# Substitutions in a minibinder against a Mesorhizobium inorganic diphosphatase

The target was an inorganic diphosphatase from Mesorhizobium, an enzyme that hydrolyses pyrophosphate. The site comprised a helix near its C-terminus, a segment near its N-terminus, and neighbouring loops and strands.

Target sequence: MSSPGSSTATPTARSTISCLGSTSTSSSSRLWPKNTAYTTSKGRIRVVVETPRGTEAKLTYKPKKKLFEYTRPLPAGLAYPYDWGFLPSTLGDDGDALDGLVIHEAASAPGVVIKCDLLAALRVMQTENGETVRNDRYVFCPHKQDAHSESLLGENVPDRLRTEIEQFFLASVSGTDKQIEFEGWHDSSQALRNIHRAMRTFERKQRAAGV

Starting binder, 74 residues in three helices: SEAERIAEEIVSALRAEASNLKDLIFRLIFASLELRELAEEASGERRRLIRETGRLVAEVVEEAMEEAEEEAAQ

Predicted starting complex, target first:
């Protein structure tokens, strides 16, 4: 249930920020972002594609090299069913950025940034070389610029699609040293909270390095 | 500070707009994401102000999430 500020004398948070920072007057509140009301359409979560939909190999972004590397082929006959990538400026339990799968009818390319709406997260424990870490798969769809509704945050991924995604990830590690185990699904609300925590962890690491 | 004043205005408006704690958390997180985006486009003193404002809003997110966890535990 949305309560836009039009029914009160108090403006919305977006319009308050916009009003405070919209002119070149002398107040330091003028340093507010000018178009905060419009930036809410740009405030969706970003996913950087590593391995596009339809690709029969895993491609991985290497942050220190700032390039995408071929990692390995997928098992024969298997291809990524959707764009696969990472959430920039996040730090997960495995020491890497959080992983994202972007559900849409097209394929993009490595390095493409997609502004997304969060749908859910598949909870994953991954074991490799005797070490087990949490490595959830966050599931998104592209954010439509003309969409007004915020309803996508409340939606779960349909069961058929959940099964498809689970089966893909199980097949993708076949014949490797990795084992994965699923712990169910988080809805968009819990998944969003987890992403926020990973963003905070990344920020703390950045501040420690920049001091 | 100026960042504290601005963050308080944002949080106050979001509390007034939100219909419940879950909705408030959602709104606060998106406000934090918006501020992060805007900080990336800014420089100098403006970037610092936007980043500090965003940090303060993110602290309120953490407080609200703790409150939600406590309610779920009851």
């Amino acid at each position: 249930m949305s309560s836009p500020g039009s029914s009160t004398a108090t403006p919305t948070a977006r319009s308050t920020i916009s009003c405070l920072g919209s002119t070149s007057t002398s107040s330091s509140s003028r340093l507010w972002p000018k178009n905060t009301a419009y930036t809410t359409s740009k405030g969706r979560i970003r996913v950087v594609v590593e391995t596009p939909r339809g690709t029969e190999a895993k491609l991985t972004y290497k942050p220190k090299k700032k390039l995408f590397e071929y990692t390995r082929p997928l098992p024969a006959g298997l291809a990524y069913p959707y764009d696969w990538g990472f959430l920039p400026s996040t730090l997960g339990d495995d020491g890497d950025a959080l992983d994202g799968l972007v559900i849409h009818e097209a394929a993009s390319a490595p390095g493409v940034v997609i502004k997304c709406d969060l749908l859910a997260a598949l909870r994953v424990m991954q074991t490799e070389n005797g070490e087990t870490v949490r490595n959830d798969r966050y599931v998104f769809c592209p954010h439509k610029q003309d969409a007004h509704s915020e309803s996508l945050l409340g939606e779960n991924v349909p069961d058929r699609l959940r099964t498809e995604i689970e089966q893909f990830f199980l097949a993708s590690v076949s014949g490797t040293d990795k084992q994965i185990e699923f712990e169910g699904w988080h809805d968009s609300s819990q998944a969003l909270r987890n992403i926020h925590r990973a963003m905070r962890t990344f920020e703390r690491k950045q501040r420690a390095a920049g001091v | 500070s100026e960042a504290e004043r601005i963050a308080e205005e944002i949080v106050s408006a979001l509390r007034a707009e939100a219909s419940n704690l879950k909705d408030l958390i959602f709104r606060l997180i998106f406000a934090s994401l918006e501020l992060r985006e805007l900080a990336e486009e800014a420089s100098g003193e403006r970037r610092r102000l936007i980043r500090e404002t965003g940090r303060l809003v993110a602290e309120v997110v953490e407080e609200a999430m703790e409150e939600a966890e406590e309610e779920a535990a009851q």

All structures and binding outcomes here were computed, with no measured affinity behind them. Each candidate carried substitutions in the binder and was compared with the working design, the best obtained up to that point.

## 1. Leu33 to Phe

Leu33, on the binder's second helix, rested against target Met199. With Phe in its place, the candidate was predicted to bind much like the working design, and Leu was retained. The ring reached target Ile45 and Leu192 as well as Met199, but the wider hydrophobic contact brought no evident advantage.

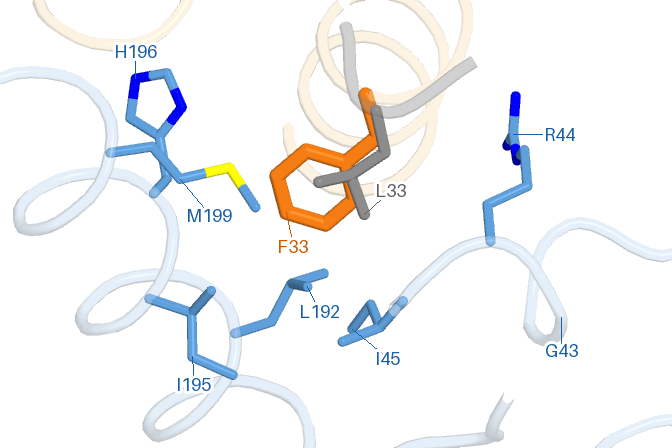
Leu33 to Phe, with the old side chain gray, the new one orange, and target residues, including Ile45, Leu192 and Met199, blue. In every panel, a dashed line is a polar contact in that particular model; only those that persist from model to model count as bonds in the text.

## 2. Asp23 to Met

Asp23, on the second helix, had no persistent contact with the target. Calculations indicated that Met here disfavored complex formation, so it was set aside. No reliable pose emerged, and the contacts did not explain the loss.

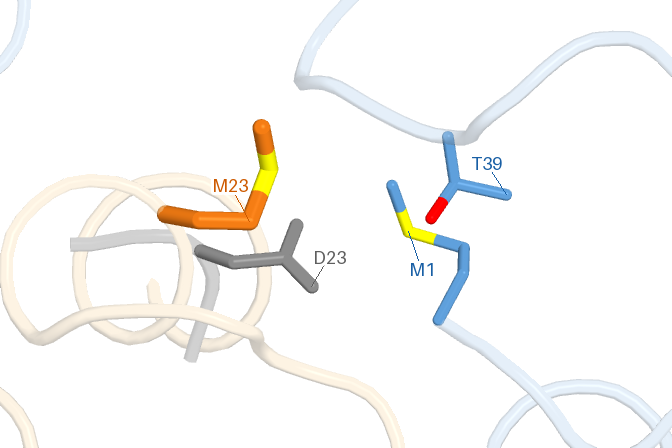
Asp23 to Met, with target Met1 and Thr39.

## 3. Val61 to Leu

Val61, on the third helix, lay against target His196. Substituting Leu was expected to weaken binding, and Val stayed. The candidate could not be placed with confidence; possibly the longer side chain crowded the histidine.

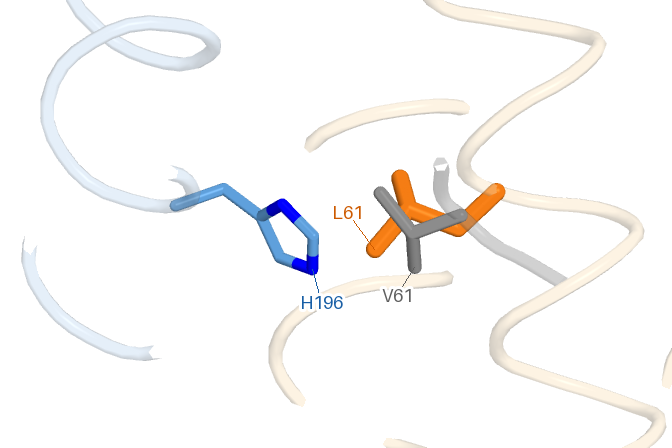
Val61 to Leu, with target His196.

## 4. Glu17 to Leu

Glu17, on the first helix, formed a hydrogen bond to the backbone of target Ala13. The Leu variant was predicted to bind less avidly than the working design and was dropped. Its pose was uncertain, but a hydrocarbon side chain cannot make that bond, which may have contributed.

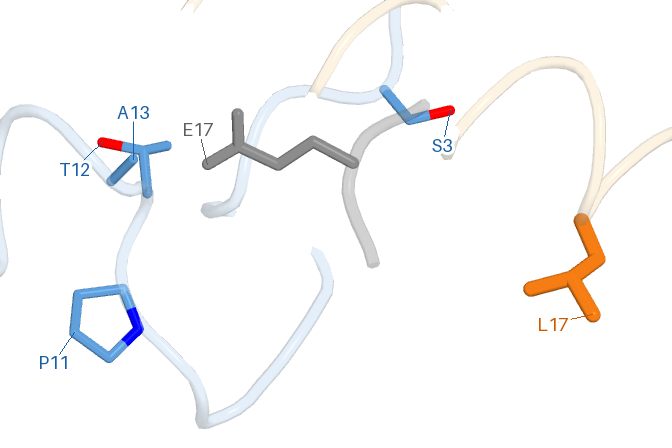
Glu17 to Leu, laid onto the earlier design's pose, with target Pro11, Thr12 and Ala13.

## 5. Arg46 to Gly and Ile50 to Met

On the binder's third helix, Arg46 touched target Leu31 and hydrogen-bonded to its backbone, whereas Ile50 had no regular partner on the target. With Gly and Met at these positions, the candidate was modelled as a weaker binder and was not kept. It had no dependable pose. Glycine may have cost both a contact and helix stability, although the two substitutions were not separated.

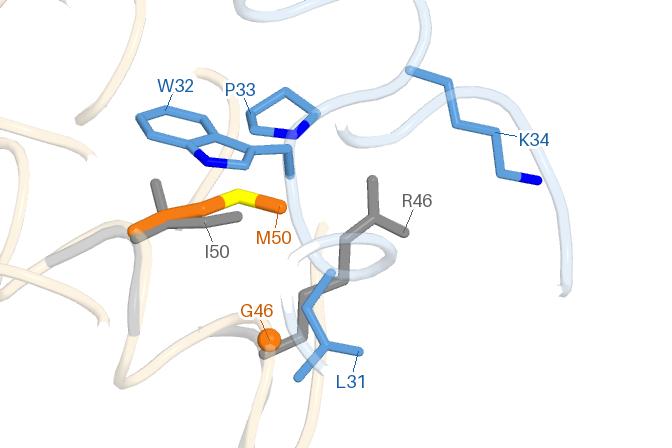
Arg46 to Gly and Ile50 to Met, laid onto the earlier design's pose, with target Leu31, Trp32, Pro33 and Lys34.

## 6. Glu62 to Asp

Glu62, on the third helix, leaned on target Arg200 and formed salt bridges with it and Arg204. Shortening it to Asp gave a far tighter predicted binder, which became the working design.

Asp62 kept the bridge to target Arg200 and gained a hydrogen bond to His196. The pose shifted, bringing binder Ile29 against target Arg193 and binder Phe30 against target Leu192. Carrying the same charge on a side chain one carbon shorter probably let the helices seat more favorably.

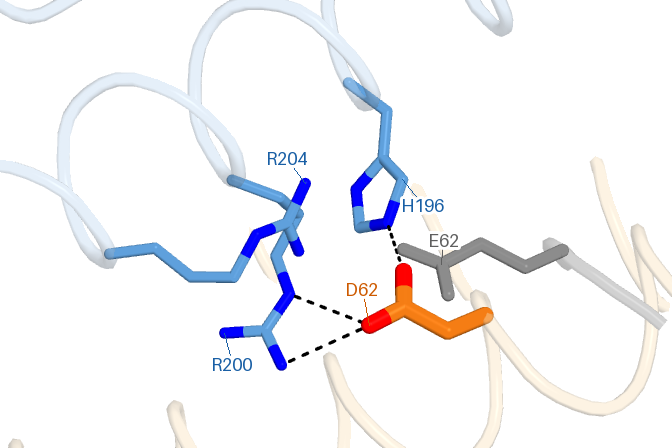
Glu62 to Asp, with target His196, Arg200 and Arg204.

## 7. Ile6 to Thr

Ile6, on the first helix, contacted target Ser28. With the smaller, polar Thr, computed binding was about the same, and Ile remained. Thr6 made no lasting target contact, suggesting that the contact with the serine was worth little.

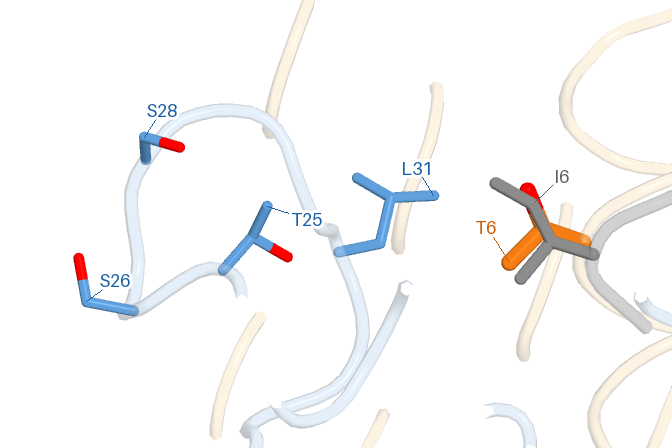
Ile6 to Thr, with target Thr25, Ser26, Ser28 and Leu31.

## 8. Lys22 to Arg

Lys22, on the second helix, only grazed target Ser189 and Arg193. Calculations indicated that Arg was roughly neutral toward complex formation, so the working design stood. Arg22 formed a salt bridge with target Asp187 but also approached the positive Arg193, and the attraction and repulsion may have cancelled.

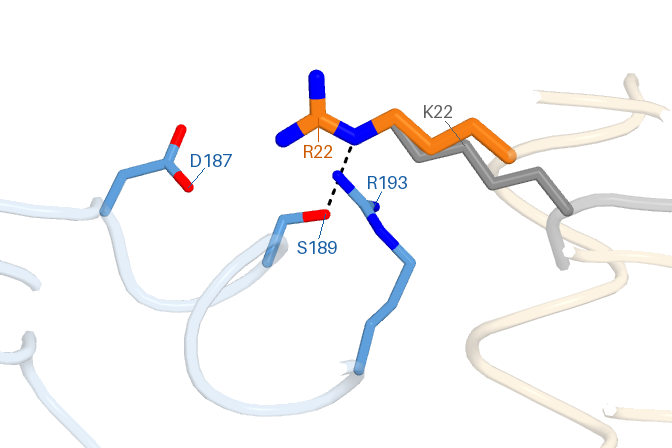
Lys22 to Arg, with target Asp187, Ser189 and Arg193.

## 9. Asp62 to Ser

Binder Asp62 held a hydrogen bond to target His196 and a salt bridge to Arg200. Replacing it with Ser was expected to weaken binding greatly, and Asp was kept. Ser62 scarcely reached either partner, and new contacts elsewhere, including a bridge from binder Glu34 to target Arg44, did not compensate. A short side chain alone therefore seemed insufficient without the carboxylate.

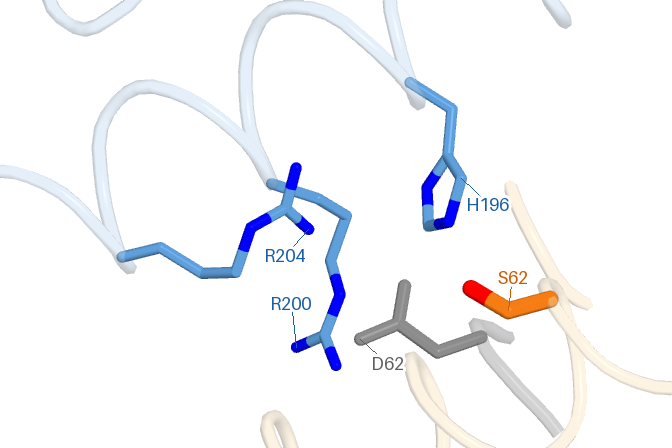
Asp62 to Ser, with target His196, Arg200 and Arg204.

## 10. Leu33 to Met and Asp62 to Tyr

Binder Leu33 now touched target Ile45 and Met199, while binder Asp62 engaged target His196 and Arg200. The variant with Met33 and Tyr62 was predicted to bind far less avidly than the working design and was discarded. No trustworthy pose was found. Exchanging the carboxylate for a bulky ring was a plausible cause, consistent with the Ser result, but Met33 could also have contributed.

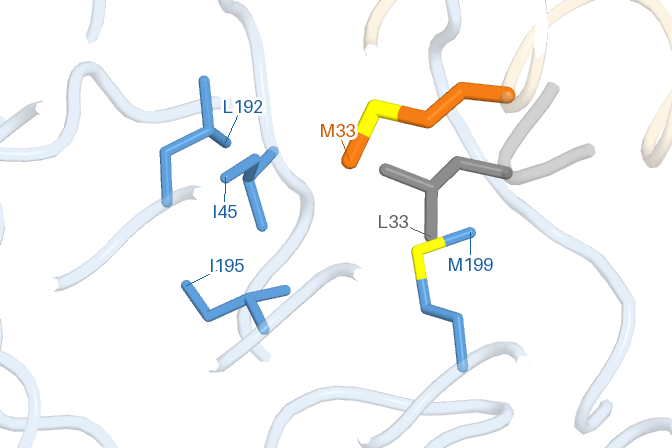
Leu33 to Met, with target Ile45, Leu192, Ile195 and Met199.

## 11. Arg55 to Glu

Arg55, on the third helix, lightly brushed target Arg200 and Arg207. With its charge reversed by Glu, the candidate was modelled as a stronger binder and became the working design.

Glu55 formed salt bridges with both arginines, and binder Asp62 gained one with target Arg204. Placing an acid beside this positive patch probably outweighed two new like-charge approaches: Glu55 to target Glu203, and binder Arg36 to target Arg200.

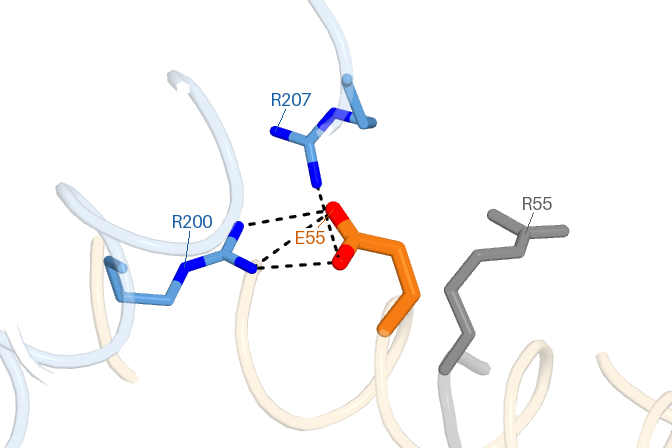
Arg55 to Glu, with target Arg200 and Arg207.

## 12. Glu59 to Asp

Glu59, one turn further along the third helix, made only marginal contact with target Arg200. The Asp candidate was computed to bind about as tightly as the working design and was not adopted. In a shifted pose, Asp59 bridged to Arg200, while binder Glu55 lost its own bridge to that residue and moved away from target Glu203. One ion pair had apparently replaced another.

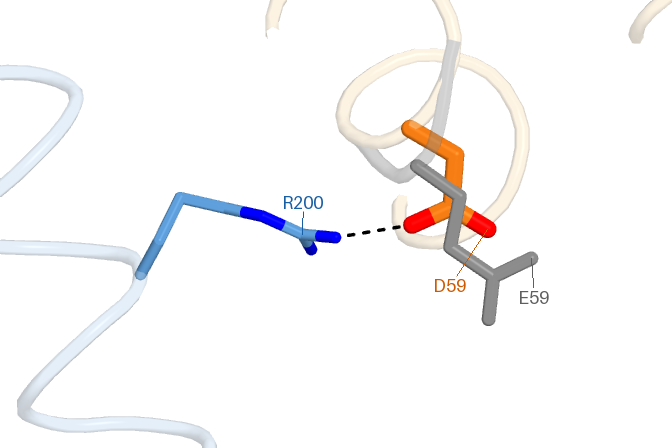
Glu59 to Asp, with target Arg200.

## 13. Glu55 to Pro

Binder Glu55 paired with target Arg200 and Arg207 and lay near Glu203. With Pro here, the candidate was predicted to bind more loosely, so Glu stayed. Pro55 hardly touched Arg200, and the pose moved, taking binder Ile10 from target Thr16 and Ile17 to Trp32. The lost salt bridges and proline's tendency to distort helices were both plausible causes.

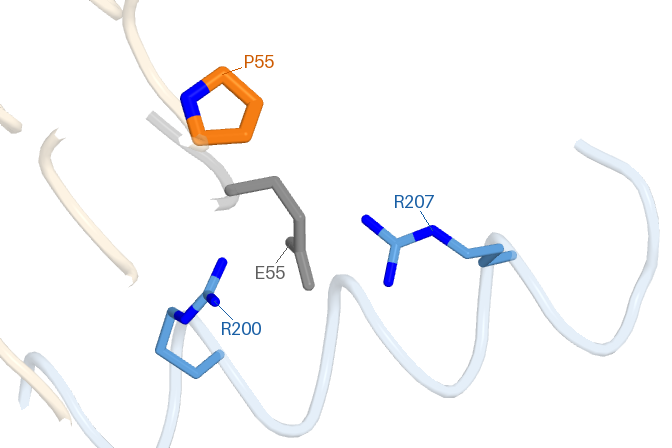
Glu55 to Pro, with target Arg200 and Arg207.

## 14. Ile6 to Val and Arg36 to Trp

Binder Ile6 now lay against target Leu20. Arg36, on the binder's second helix, touched target Met199, bridged to Glu203 and sat near Arg200. Calculations indicated that Val6 and Trp36 together strongly disfavored complex formation, and neither was kept. The pose was unresolved. Trading a salt bridge for a large indole may have been responsible, though a role for Val6 could not be excluded.

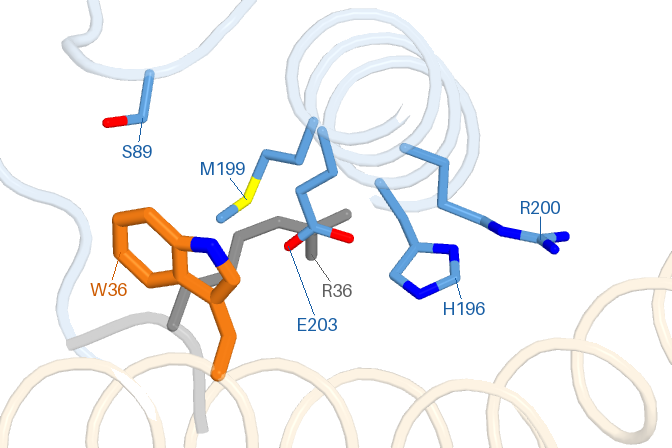
Arg36 to Trp, with target His196, Met199, Arg200 and Glu203.

## 15. Phe30 to Ala and Glu59 to Asp

Phe30, on the second helix, contacted target Arg44 and Leu192, and binder Glu59 just reached target Arg200. Substituting Ala and Asp, respectively, was expected to improve binding, and both entered the working design.

Ala30 only skimmed target Leu152, while Asp59 again took over the Arg200 bridge from binder Glu55. Because Asp59 alone had been neutral, the gain appeared to require Ala30, either independently or together with it. Removing the ring may have eased the fit, but the contacts did not establish this.

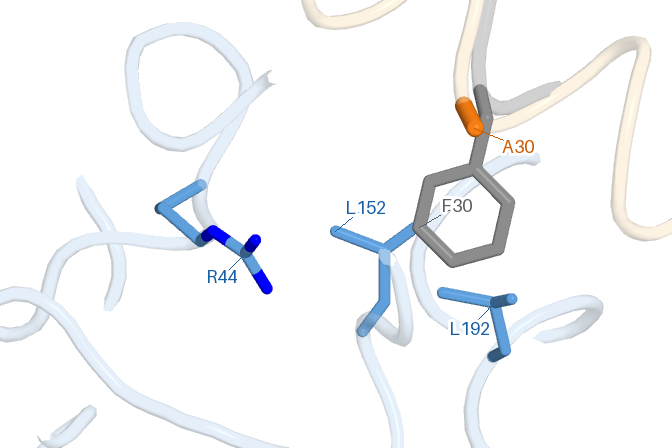
Phe30 to Ala, with target Arg44, Leu152 and Leu192.

## The resulting design and the target's preferences

The best design overall was candidate 15, which combined Phe30 to Ala, Arg55 to Glu, Glu59 to Asp and Glu62 to Asp. It was predicted to bind far better than the starting design, with a confidently modelled interface.

Final sequence: SEAERIAEEIVSALRAEASNLKDLIFRLIAASLELRELAEEASGERRRLIRETGELVADVVDEAMEEAEEEAAQ

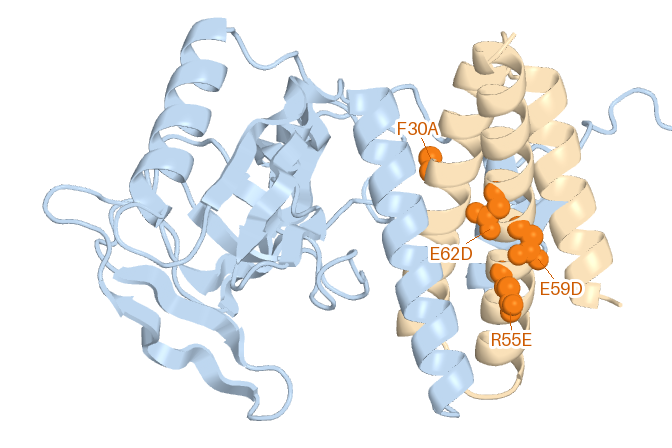
The final complex, with the target pale blue, the binder pale orange, and side chains that differ from the start as orange spheres.

The predictions favored an acidic face on the binder's third helix, with Glu55, Asp59, Asp62 and Glu69 opposite the target's arginines 197, 200, 204 and 207. The clearest preference was for Asp at position 62, where a short carboxylate also bonded to target His196. Position 55 favored Glu over Arg or Pro, whereas position 59 accepted either acid.

Hydrophobic side chains carried much of the remaining modelled interface. Binder Phe26 and Ile29 met target Leu192, binder Leu33 met target Met199, and binder Val61 and Met65 met target His196. Binder Ile6, Ile10, Leu38 and Ile50 covered the patch around target Ile17 and Leu20. Position 33 tolerated Phe, and a small residue at 30 was favored alongside Asp59.

The predictions argued against removing the acid at binder position 55 or 62, enlarging Val61 to Leu, or making Glu17 or Asp23 hydrophobic. Less certainly, since these were changed only in double substitutions, they favored keeping binder Arg36 and Arg46.